# Mutating an antibody Fv against a bacterial S4 domain protein

The target was a bacterial RNA-binding S4 domain-containing protein.

Target sequence: MEIKLRDEYIKLGQALKAANLVDSGVMAKLVIQDGMVTVNGEVEYQRGKKLVDGDIVSLEGEIIKIVK

Starting Fv, numbered sequentially along each chain: VH: QVQLVQSGAEVKKPGASVKVSCKASGYTIFYFRIHWVRQAPGQGLEWMGRILYSNAFTKYAPRLQDRVTMTRDTSTSTVYMELSSLRSEDTAVYYCARILQRGGALTLVWGQGTTVTVSS VL: DVVMTQSPLSLPVTLGQPASISCKSSQSLDLFGGFTYLNWFQQRPGQSPRRLIYKTSNLDSGVPDRFSGSGSGTDFTLKISRVEAEDVGVYYCMQLNESRFTFGQGTRLEIK

Modelled complex:
């Protein structure tokens, strides 16, 4: 799945919700804090992590590619 | 400990439908995805689709999208796969499977399989 | 669609000898920074598939270190440094990109 940036970046929690991998900001926070999400292969614990062009997010085999 | 327990074997006639259940244990109800994979006798593995348990969003294999439906029941932590308009070539073992991704590590768990036999 | 092609499809091996299985994809599996979700599975007779390797080269929990995975792009390899009797079964490569599983045809490993 690709998410096209409207702005300079998108936050990790927003990206998960926009991809329909979570249905709320609360759920995004929970999966991120549990260490279930990676950004560029590294575990990310902050739902406010800023994602830019080329970043790759993974949640249980679901992949989001951020594109400008 | 994560386990996936599937419903029992089914025998169906062509044109009928089958609904296989997959009950998960050891999970927080909001976090998991279930994939469905089938294996016809003597054949390899075929991915059928997956459902996101939290919101019931699905993605199906294009070859099956007209006949497959995946649902979930939040009260029982159970996911269902329904295949309609059954044909003899749908005879297979049907597996549910899940990926766990924690701390960068991936774990994959399979259900025990459900044999579905389609015969006249 | 990505097609995964394994070779050989049948692999008779003497106990204690090495084994090597090739998996080739019809498209590159490389992600940004070389990050891929290529997996290897073992299916013993009458059992559900068991994952051995994830992300090309990482051993799954409880998998003996005689198993190893390598590769990038379109070419991937599973190796067993010394085959044991419990290694009999069918081995599948599987790509996990874009939220789908795509499987190779399987390689049947047997003790001769």

All structures and binding effects described here were inferred by computation, and none was observed in an experiment.

## VH p.Arg102Asn and VL p.Leu96Ser

The first variant put small polar side chains in CDR-H3 and CDR-L3. In the starting design, the initial incumbent, VH Arg102 grazed target Asp34, Gly35 and Met36, while VL Leu96 rested against target Gly61.

Following these mutations, predicted binding was reduced, and both were dropped. The variant could not be placed reliably on the target. Losing either a positive charge near target Asp34 or the leucine's packing may have been responsible.

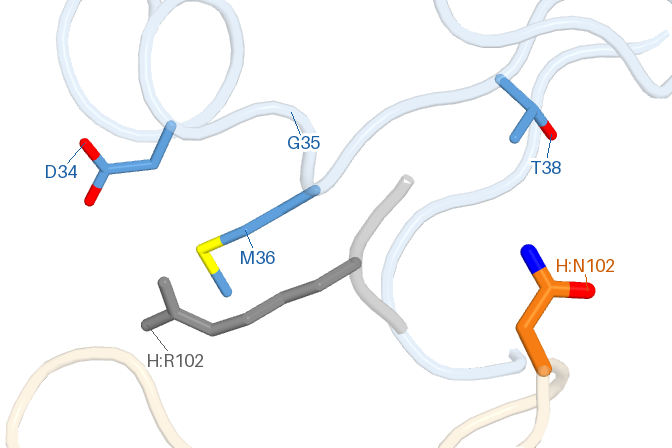
VH p.Arg102Asn is overlaid on the earlier pose, with the old side chain in gray, the new one in orange, and target Asp34, Gly35, Met36 and Thr38 in blue. Only one of the repeated predictions is pictured each time, with dashes for its possible hydrogen bonds; the text follows the consensus of the predictions, so the two can differ.

## VH p.Tyr31Lys and VL p.Ser99Asp

VH Tyr31, in CDR-H1, lay against target Leu30, Val31 and Met36 and hydrogen-bonded to target Asp34. VL Ser99, in CDR-L3, touched and hydrogen-bonded to target Glu62.

The variant's affinity was estimated to be close to that of the incumbent, which stayed. An aspartate near a glutamate might have been expected to hurt, but no dependable pose emerged to explain the tolerance.

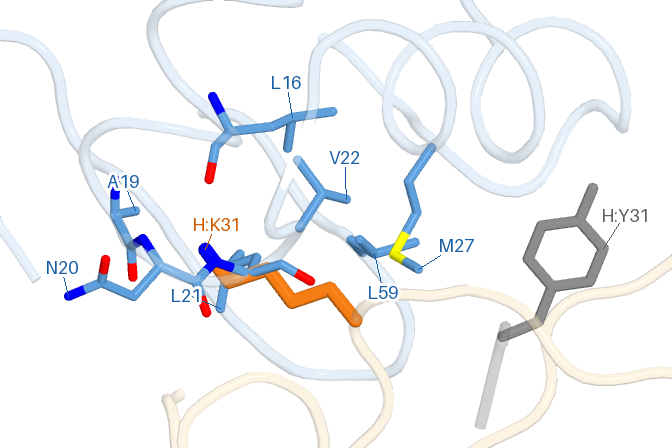
VH p.Tyr31Lys is overlaid on the earlier pose, among target residues including Leu21, Val22, Met27 and Leu59.

## VH p.Asn55Met and VL p.Leu31Ile

VH Asn55, in CDR-H2, hydrogen-bonded to the backbone of target Asn20. VL Leu31, in CDR-L1, had no consistent partner.

Within the binder, these changes left predicted affinity about the same, and neither was kept. Methionine's side chain cannot reproduce that hydrogen bond, so the bond may have been dispensable, although the variant's placement was uncertain.

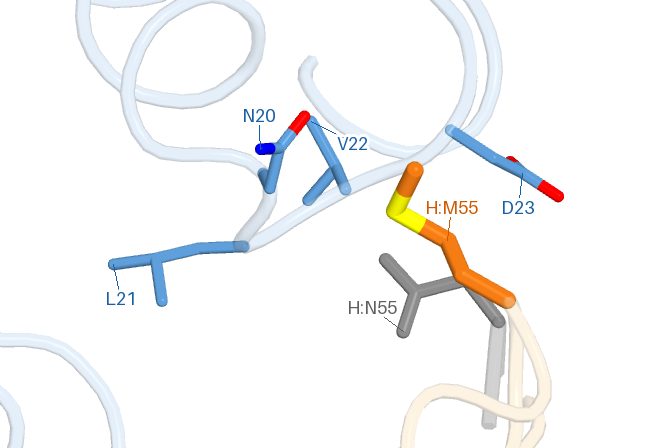
VH p.Asn55Met is shown with target Asn20, Leu21, Val22 and Asp23.

## VH p.Tyr31Lys

Here lysine alone replaced the CDR-H1 tyrosine that contacted target Leu30, Val31, Asp34 and Met36.

In terms of predicted binding, this was neither a gain nor a loss, and the incumbent remained. The lysine's contacts could not be assigned, but the result suggested that the ring was not essential in this setting.

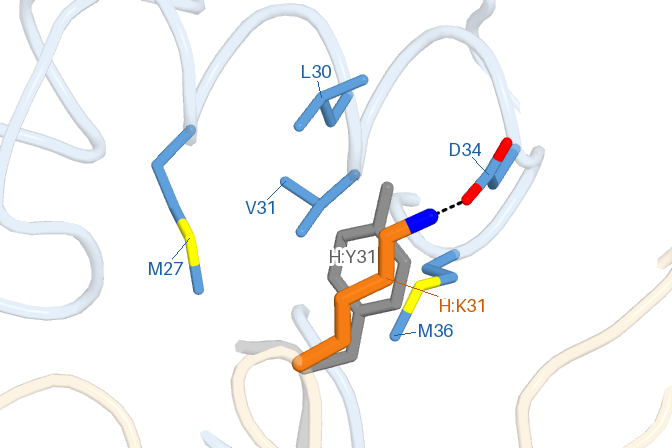
VH p.Tyr31Lys is shown with target Met27, Leu30, Val31, Asp34 and Met36.

## VH p.Arg33Thr

VH Arg33, in CDR-H1, formed a salt bridge with target Glu60. It also hydrogen-bonded to the backbone of target Leu21 and pressed against target Leu59, Glu60 and Glu62.

In the threonine variant, the association with the target was predicted to be stronger, making it the new incumbent. VH Thr33 hydrogen-bonded through its backbone to target Glu60. VH Tyr31 now reached target Leu59 and Glu60, and VH Leu52 reached target Glu62, although VH Gln101 lost hydrogen bonds to target Ser58 and Glu60. The shorter side chain probably let its neighbors settle closer, which can be worth more than a salt bridge.

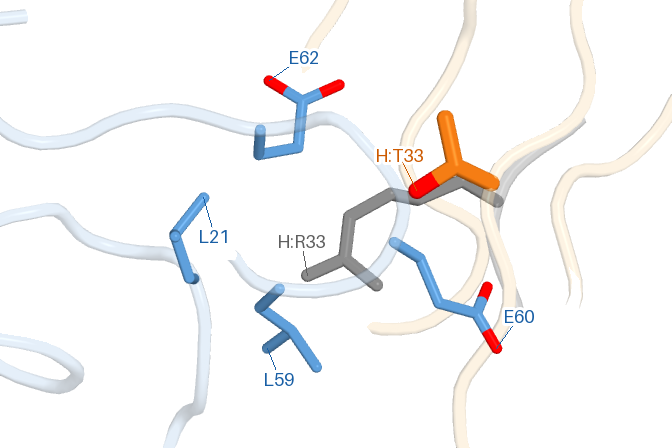
VH p.Arg33Thr is shown with target Leu21, Leu59, Glu60 and Glu62.

## VH p.Arg50His, p.Ile99Tyr and p.Arg102His

VH Arg50, in CDR-H2, formed a salt bridge with target Glu62. In CDR-H3, VH Ile99 leaned on target Glu60, and VH Arg102 now paired with target Asp34.

Following the three mutations, modelled binding was reduced, and the incumbent stood. No trustworthy pose was found. Histidine is shorter than arginine and mostly uncharged, so lost salt bridges were a plausible cause, as was the tyrosine's bulk.

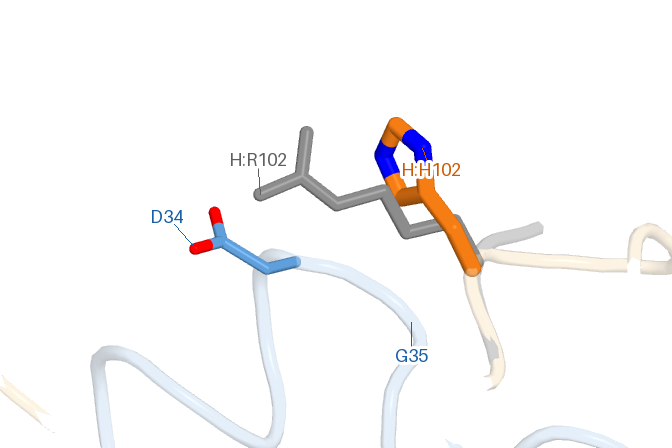
VH p.Arg102His is shown with target Asp34 and Gly35.

## VH p.Tyr31Lys and p.Gln101Lys

VH Tyr31 by now contacted target Val31, Met36, Leu59 and Glu60. VH Gln101, in CDR-H3, brushed a surface that included target Met36, Thr38 and Ser58.

This variant's affinity was estimated to be far lower than the incumbent's, and it was discarded. Its position on the target was unresolved. Lysine at VH 31 had been tolerated earlier, which cast suspicion on VH Lys101, but the tyrosine had since gained contacts and may have become harder to replace.

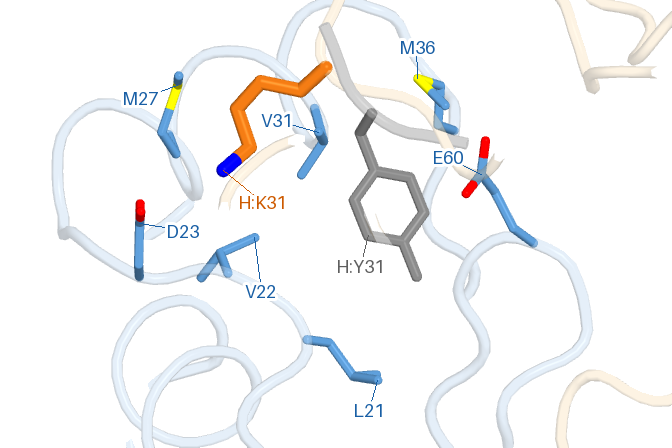
VH p.Tyr31Lys is shown among target residues including Met27, Val31, Met36 and Glu60.

## VH p.Thr28Phe and p.Phe57Leu

VH Thr28, in CDR-H1, made no lasting contact with the target. VH Phe57, in CDR-H2, lay against target Asn20.

Within the binder, these changes increased predicted affinity, and both were carried forward. VH Phe28 covered target Leu30, Val31, Asp34 and Met36, whereas VH Leu57 only skimmed target Asn20. VH Tyr31 added contact with target Met27 and a hydrogen bond to the target Leu21 backbone, and VH Gln101 bonded to the target Met36 backbone. Burying a largely hydrophobic patch under the new ring seemed the likeliest benefit, though neither mutation was tested alone.

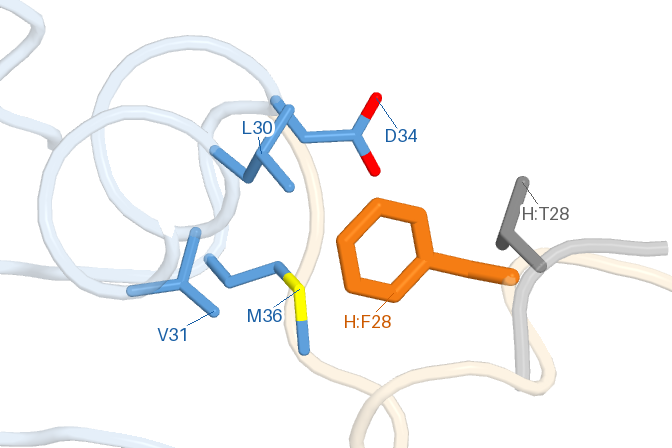
VH p.Thr28Phe is shown with target Leu30, Val31, Asp34 and Met36.

## VH p.Phe32Ala and VL p.Gly33Asp

VH Phe32, in CDR-H1, made only glancing contact with target Glu60, and VL Gly33, in CDR-L1, had no regular partner.

In terms of predicted binding, the pair was a large step backward and was rejected. There was no reliable pose, and the sparse original contacts did not explain the loss. Either residue may have shaped its loop, phenylalanine through internal packing or glycine through backbone freedom.

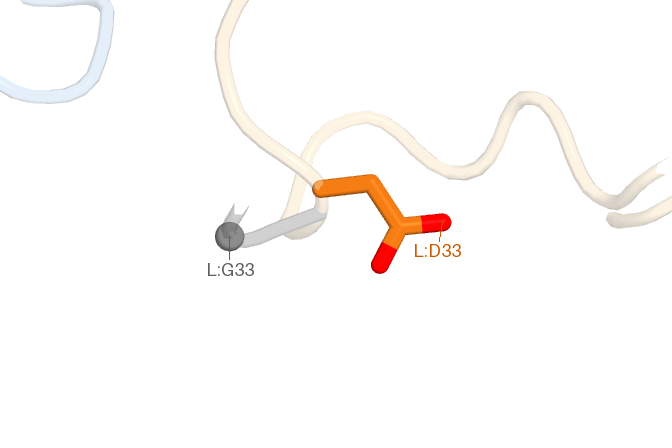
VL p.Gly33Asp is shown with no target residue near enough to draw.

## VH p.Tyr31Val and VL p.Gly33Asp

The same VL mutation was next paired with valine in place of VH Tyr31, which hydrogen-bonded to the target Leu21 backbone and touched target Met27, Val31, Leu59 and Glu60.

In this variant, the computed association was far weaker than in the incumbent, and neither mutation was kept. VH Val31 reached only target Met27 and Val31, and VH Phe28 lost its hydrophobic contacts. VL Asp33 met target Asn40 and Ile56. A loosened CDR-H1 could explain the drop, but so could the aspartate, which this variant shared with the preceding one.

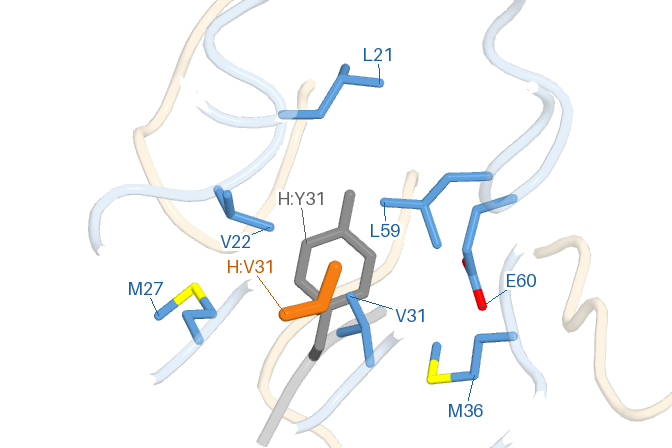
VH p.Tyr31Val is shown among target residues including Leu21, Met27, Val31, Leu59 and Glu60.

## VH p.Ile99Leu with VL p.Phe32Leu and p.Glu98Asp

VH Ile99 sat against target Glu60, VL Phe32 in CDR-L1 lay on target Ile56, and VL Glu98 in CDR-L3 grazed target Ile63.

Following these mutations, predicted binding was enhanced, and all three entered the incumbent. VH Leu99 lightly touched target Glu60 and Gly61, while VL Asp98 had no stable contact. VL Leu32 met target Gly54, VL Leu31 took over target Ile56, and VL Ser99 lost its hydrogen bond to target Glu62. CDR-L1 may have fitted more comfortably, but no single mutation could be credited.

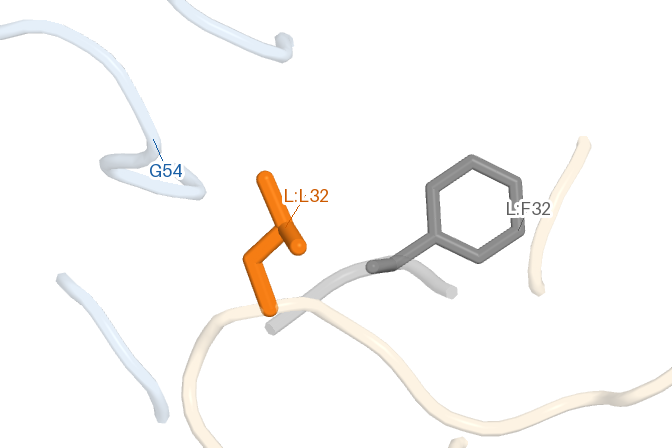
VL p.Phe32Leu is shown beside target Gly54, with the earlier binder overlaid on the variant's pose.

## VH p.Gln101Tyr

VH Gln101 now rested on target Thr38 and hydrogen-bonded to the target Met36 backbone and to both backbone and side chain of target Ser58.

The tyrosine variant's affinity was estimated to be far lower than the incumbent's, so it was set aside. VH Tyr101 still touched target Thr38 but made none of those bonds. In CDR-H1, VH Tyr27 lost a hydrogen bond to target Asp34, and VH Phe28 lost target Leu30 and Met36. The rigid ring probably fitted poorly and disturbed the surrounding interface.

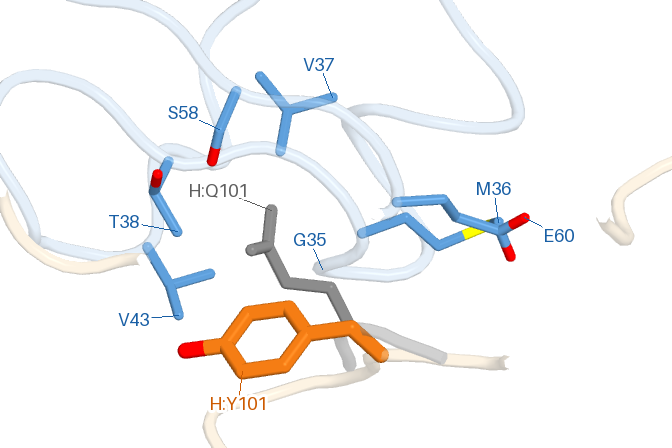
VH p.Gln101Tyr is shown among target residues including Met36, Thr38, Val43 and Ser58.

## VL p.Leu31Asn

A polar amide replaced VL Leu31, which had been making hydrophobic contact with target Ile56.

Within the binder, this change did not appreciably alter predicted affinity, and leucine was retained. VL Asn31 scarcely reached target Ile56, and VL Leu32 lost target Gly54. New hydrogen bonds, from VH Thr33 to target Glu60 and from VL Ser99 to target Glu62, may have compensated.

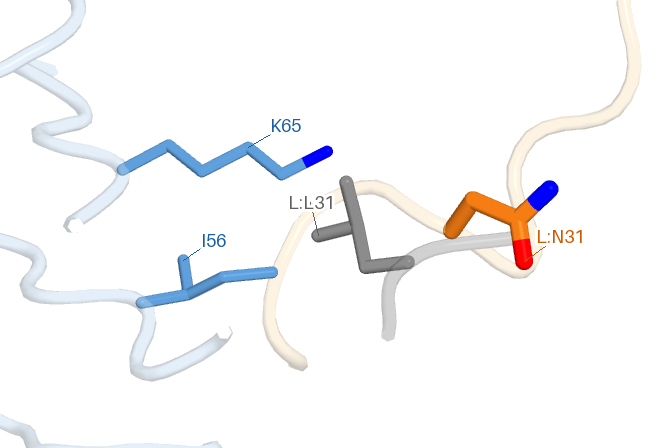
VL p.Leu31Asn is shown with target Ile56 and Lys65.

## VH p.Leu52Ile

VH Leu52, in CDR-H2, touched target Leu21 and Glu62. Isoleucine kept its size but branched closer to the backbone.

In terms of predicted binding, this was an improvement over the incumbent and was adopted. VH Ile52 contacted only target Leu21, which VH Tyr31 now also lay against, and VH Phe28 regained target Asp34. Snugger hydrophobic packing was a plausible reason. VH Gln101 lost its hydrogen bonds to target Ser58, suggesting that they were not essential.

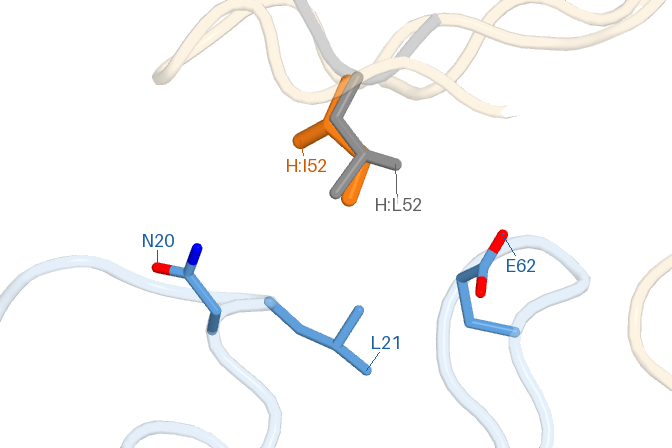
VH p.Leu52Ile is shown with target Asn20, Leu21 and Glu62.

## VH p.Leu57Asn and VL p.Phe35Val

VH Leu57 rested on target Asn20, and VL Phe35, in CDR-L1, covered target Asn40, Gly41 and Ile56.

In this variant, the modelled association was stronger, and it became the incumbent. VH Asn57 hydrogen-bonded to the target Asn20 backbone, while VL Val35 kept the ring's partners with less bulk. Elsewhere, VH His35 bonded to the target Glu60 backbone, VH Asn55 touched target Asp23, and VH Lys59 formed a salt bridge with target Glu62. An amide plausibly suited the target's polar loop, although the smaller valine may have mattered as much.

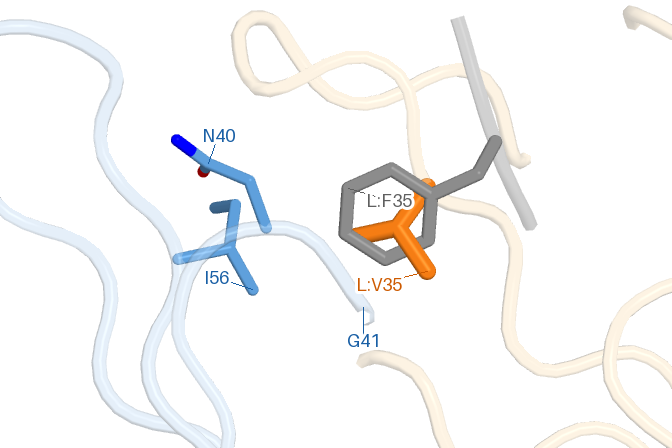
VL p.Phe35Val is shown with target Asn40, Gly41 and Ile56.

## VH p.Thr107Glu

VH Thr107, in CDR-H3, had no persistent contact with the target.

Following its mutation to glutamate, predicted binding was essentially unaltered, and threonine stayed. VH Glu107 found no partner either and probably lay too far away to matter, despite some shifts in contacts elsewhere.

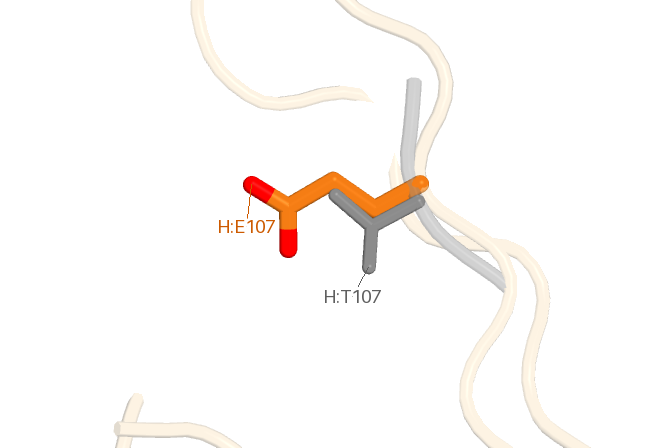
VH p.Thr107Glu is shown with no target residue near enough to draw.

## The resulting design

The best design overall was the incumbent established by VH p.Leu57Asn and VL p.Phe35Val, and it was predicted to bind far better than the start. Relative to the starting Fv, it carried p.Thr28Phe, p.Arg33Thr, p.Leu52Ile, p.Phe57Asn and p.Ile99Leu in VH, with p.Phe32Leu, p.Phe35Val and p.Glu98Asp in VL.

Final sequence: VH: QVQLVQSGAEVKKPGASVKVSCKASGYFIFYFTIHWVRQAPGQGLEWMGRIIYSNANTKYAPRLQDRVTMTRDTSTSTVYMELSSLRSEDTAVYYCARLLQRGGALTLVWGQGTTVTVSS VL: DVVMTQSPLSLPVTLGQPASISCKSSQSLDLLGGVTYLNWFQQRPGQSPRRLIYKTSNLDSGVPDRFSGSGSGTDFTLKISRVEAEDVGVYYCMQLNDSRFTFGQGTRLEIK

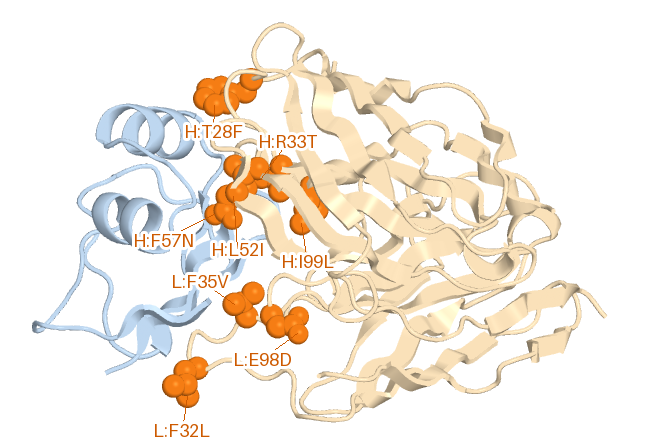
The final complex shows the target in pale blue and the binder in pale orange, with side chains that differ from the start as orange spheres.

## What this target wanted from a binder

The predictions favored aromatic residues over the target's hydrophobic surface: VH Phe28 on target Leu30, Val31 and Met36, and VH Tyr31 among target Leu21, Val22, Met27, Val31 and Leu59. Nearby, a small threonine at VH 33 and isoleucine at VH 52 had the clearest support, since each improved predicted binding alone.

The favored design met the target Asn20 backbone with amides at VH 55 and 57. It answered target Glu60 with VH Arg98, and target Glu62 with VH Arg50 and Lys59. A flexible glutamine at VH 101 lay on target Met36, Thr38 and Val43, while aliphatic side chains at VL 31, 32 and 35 covered the area around target Gly54 and Ile56, though VL 31 also tolerated asparagine.

The predictions argued against arginine at VH 33 and, strongly, tyrosine at VH 101. Other warnings came only from combined mutations: lysine at VH 101, aspartate at VL 33, tyrosine at VH 99, serine at VL 96, replacing VH Arg50 or Arg102, and removing the rings at VH 31 or 32 once VH Thr33 was in place.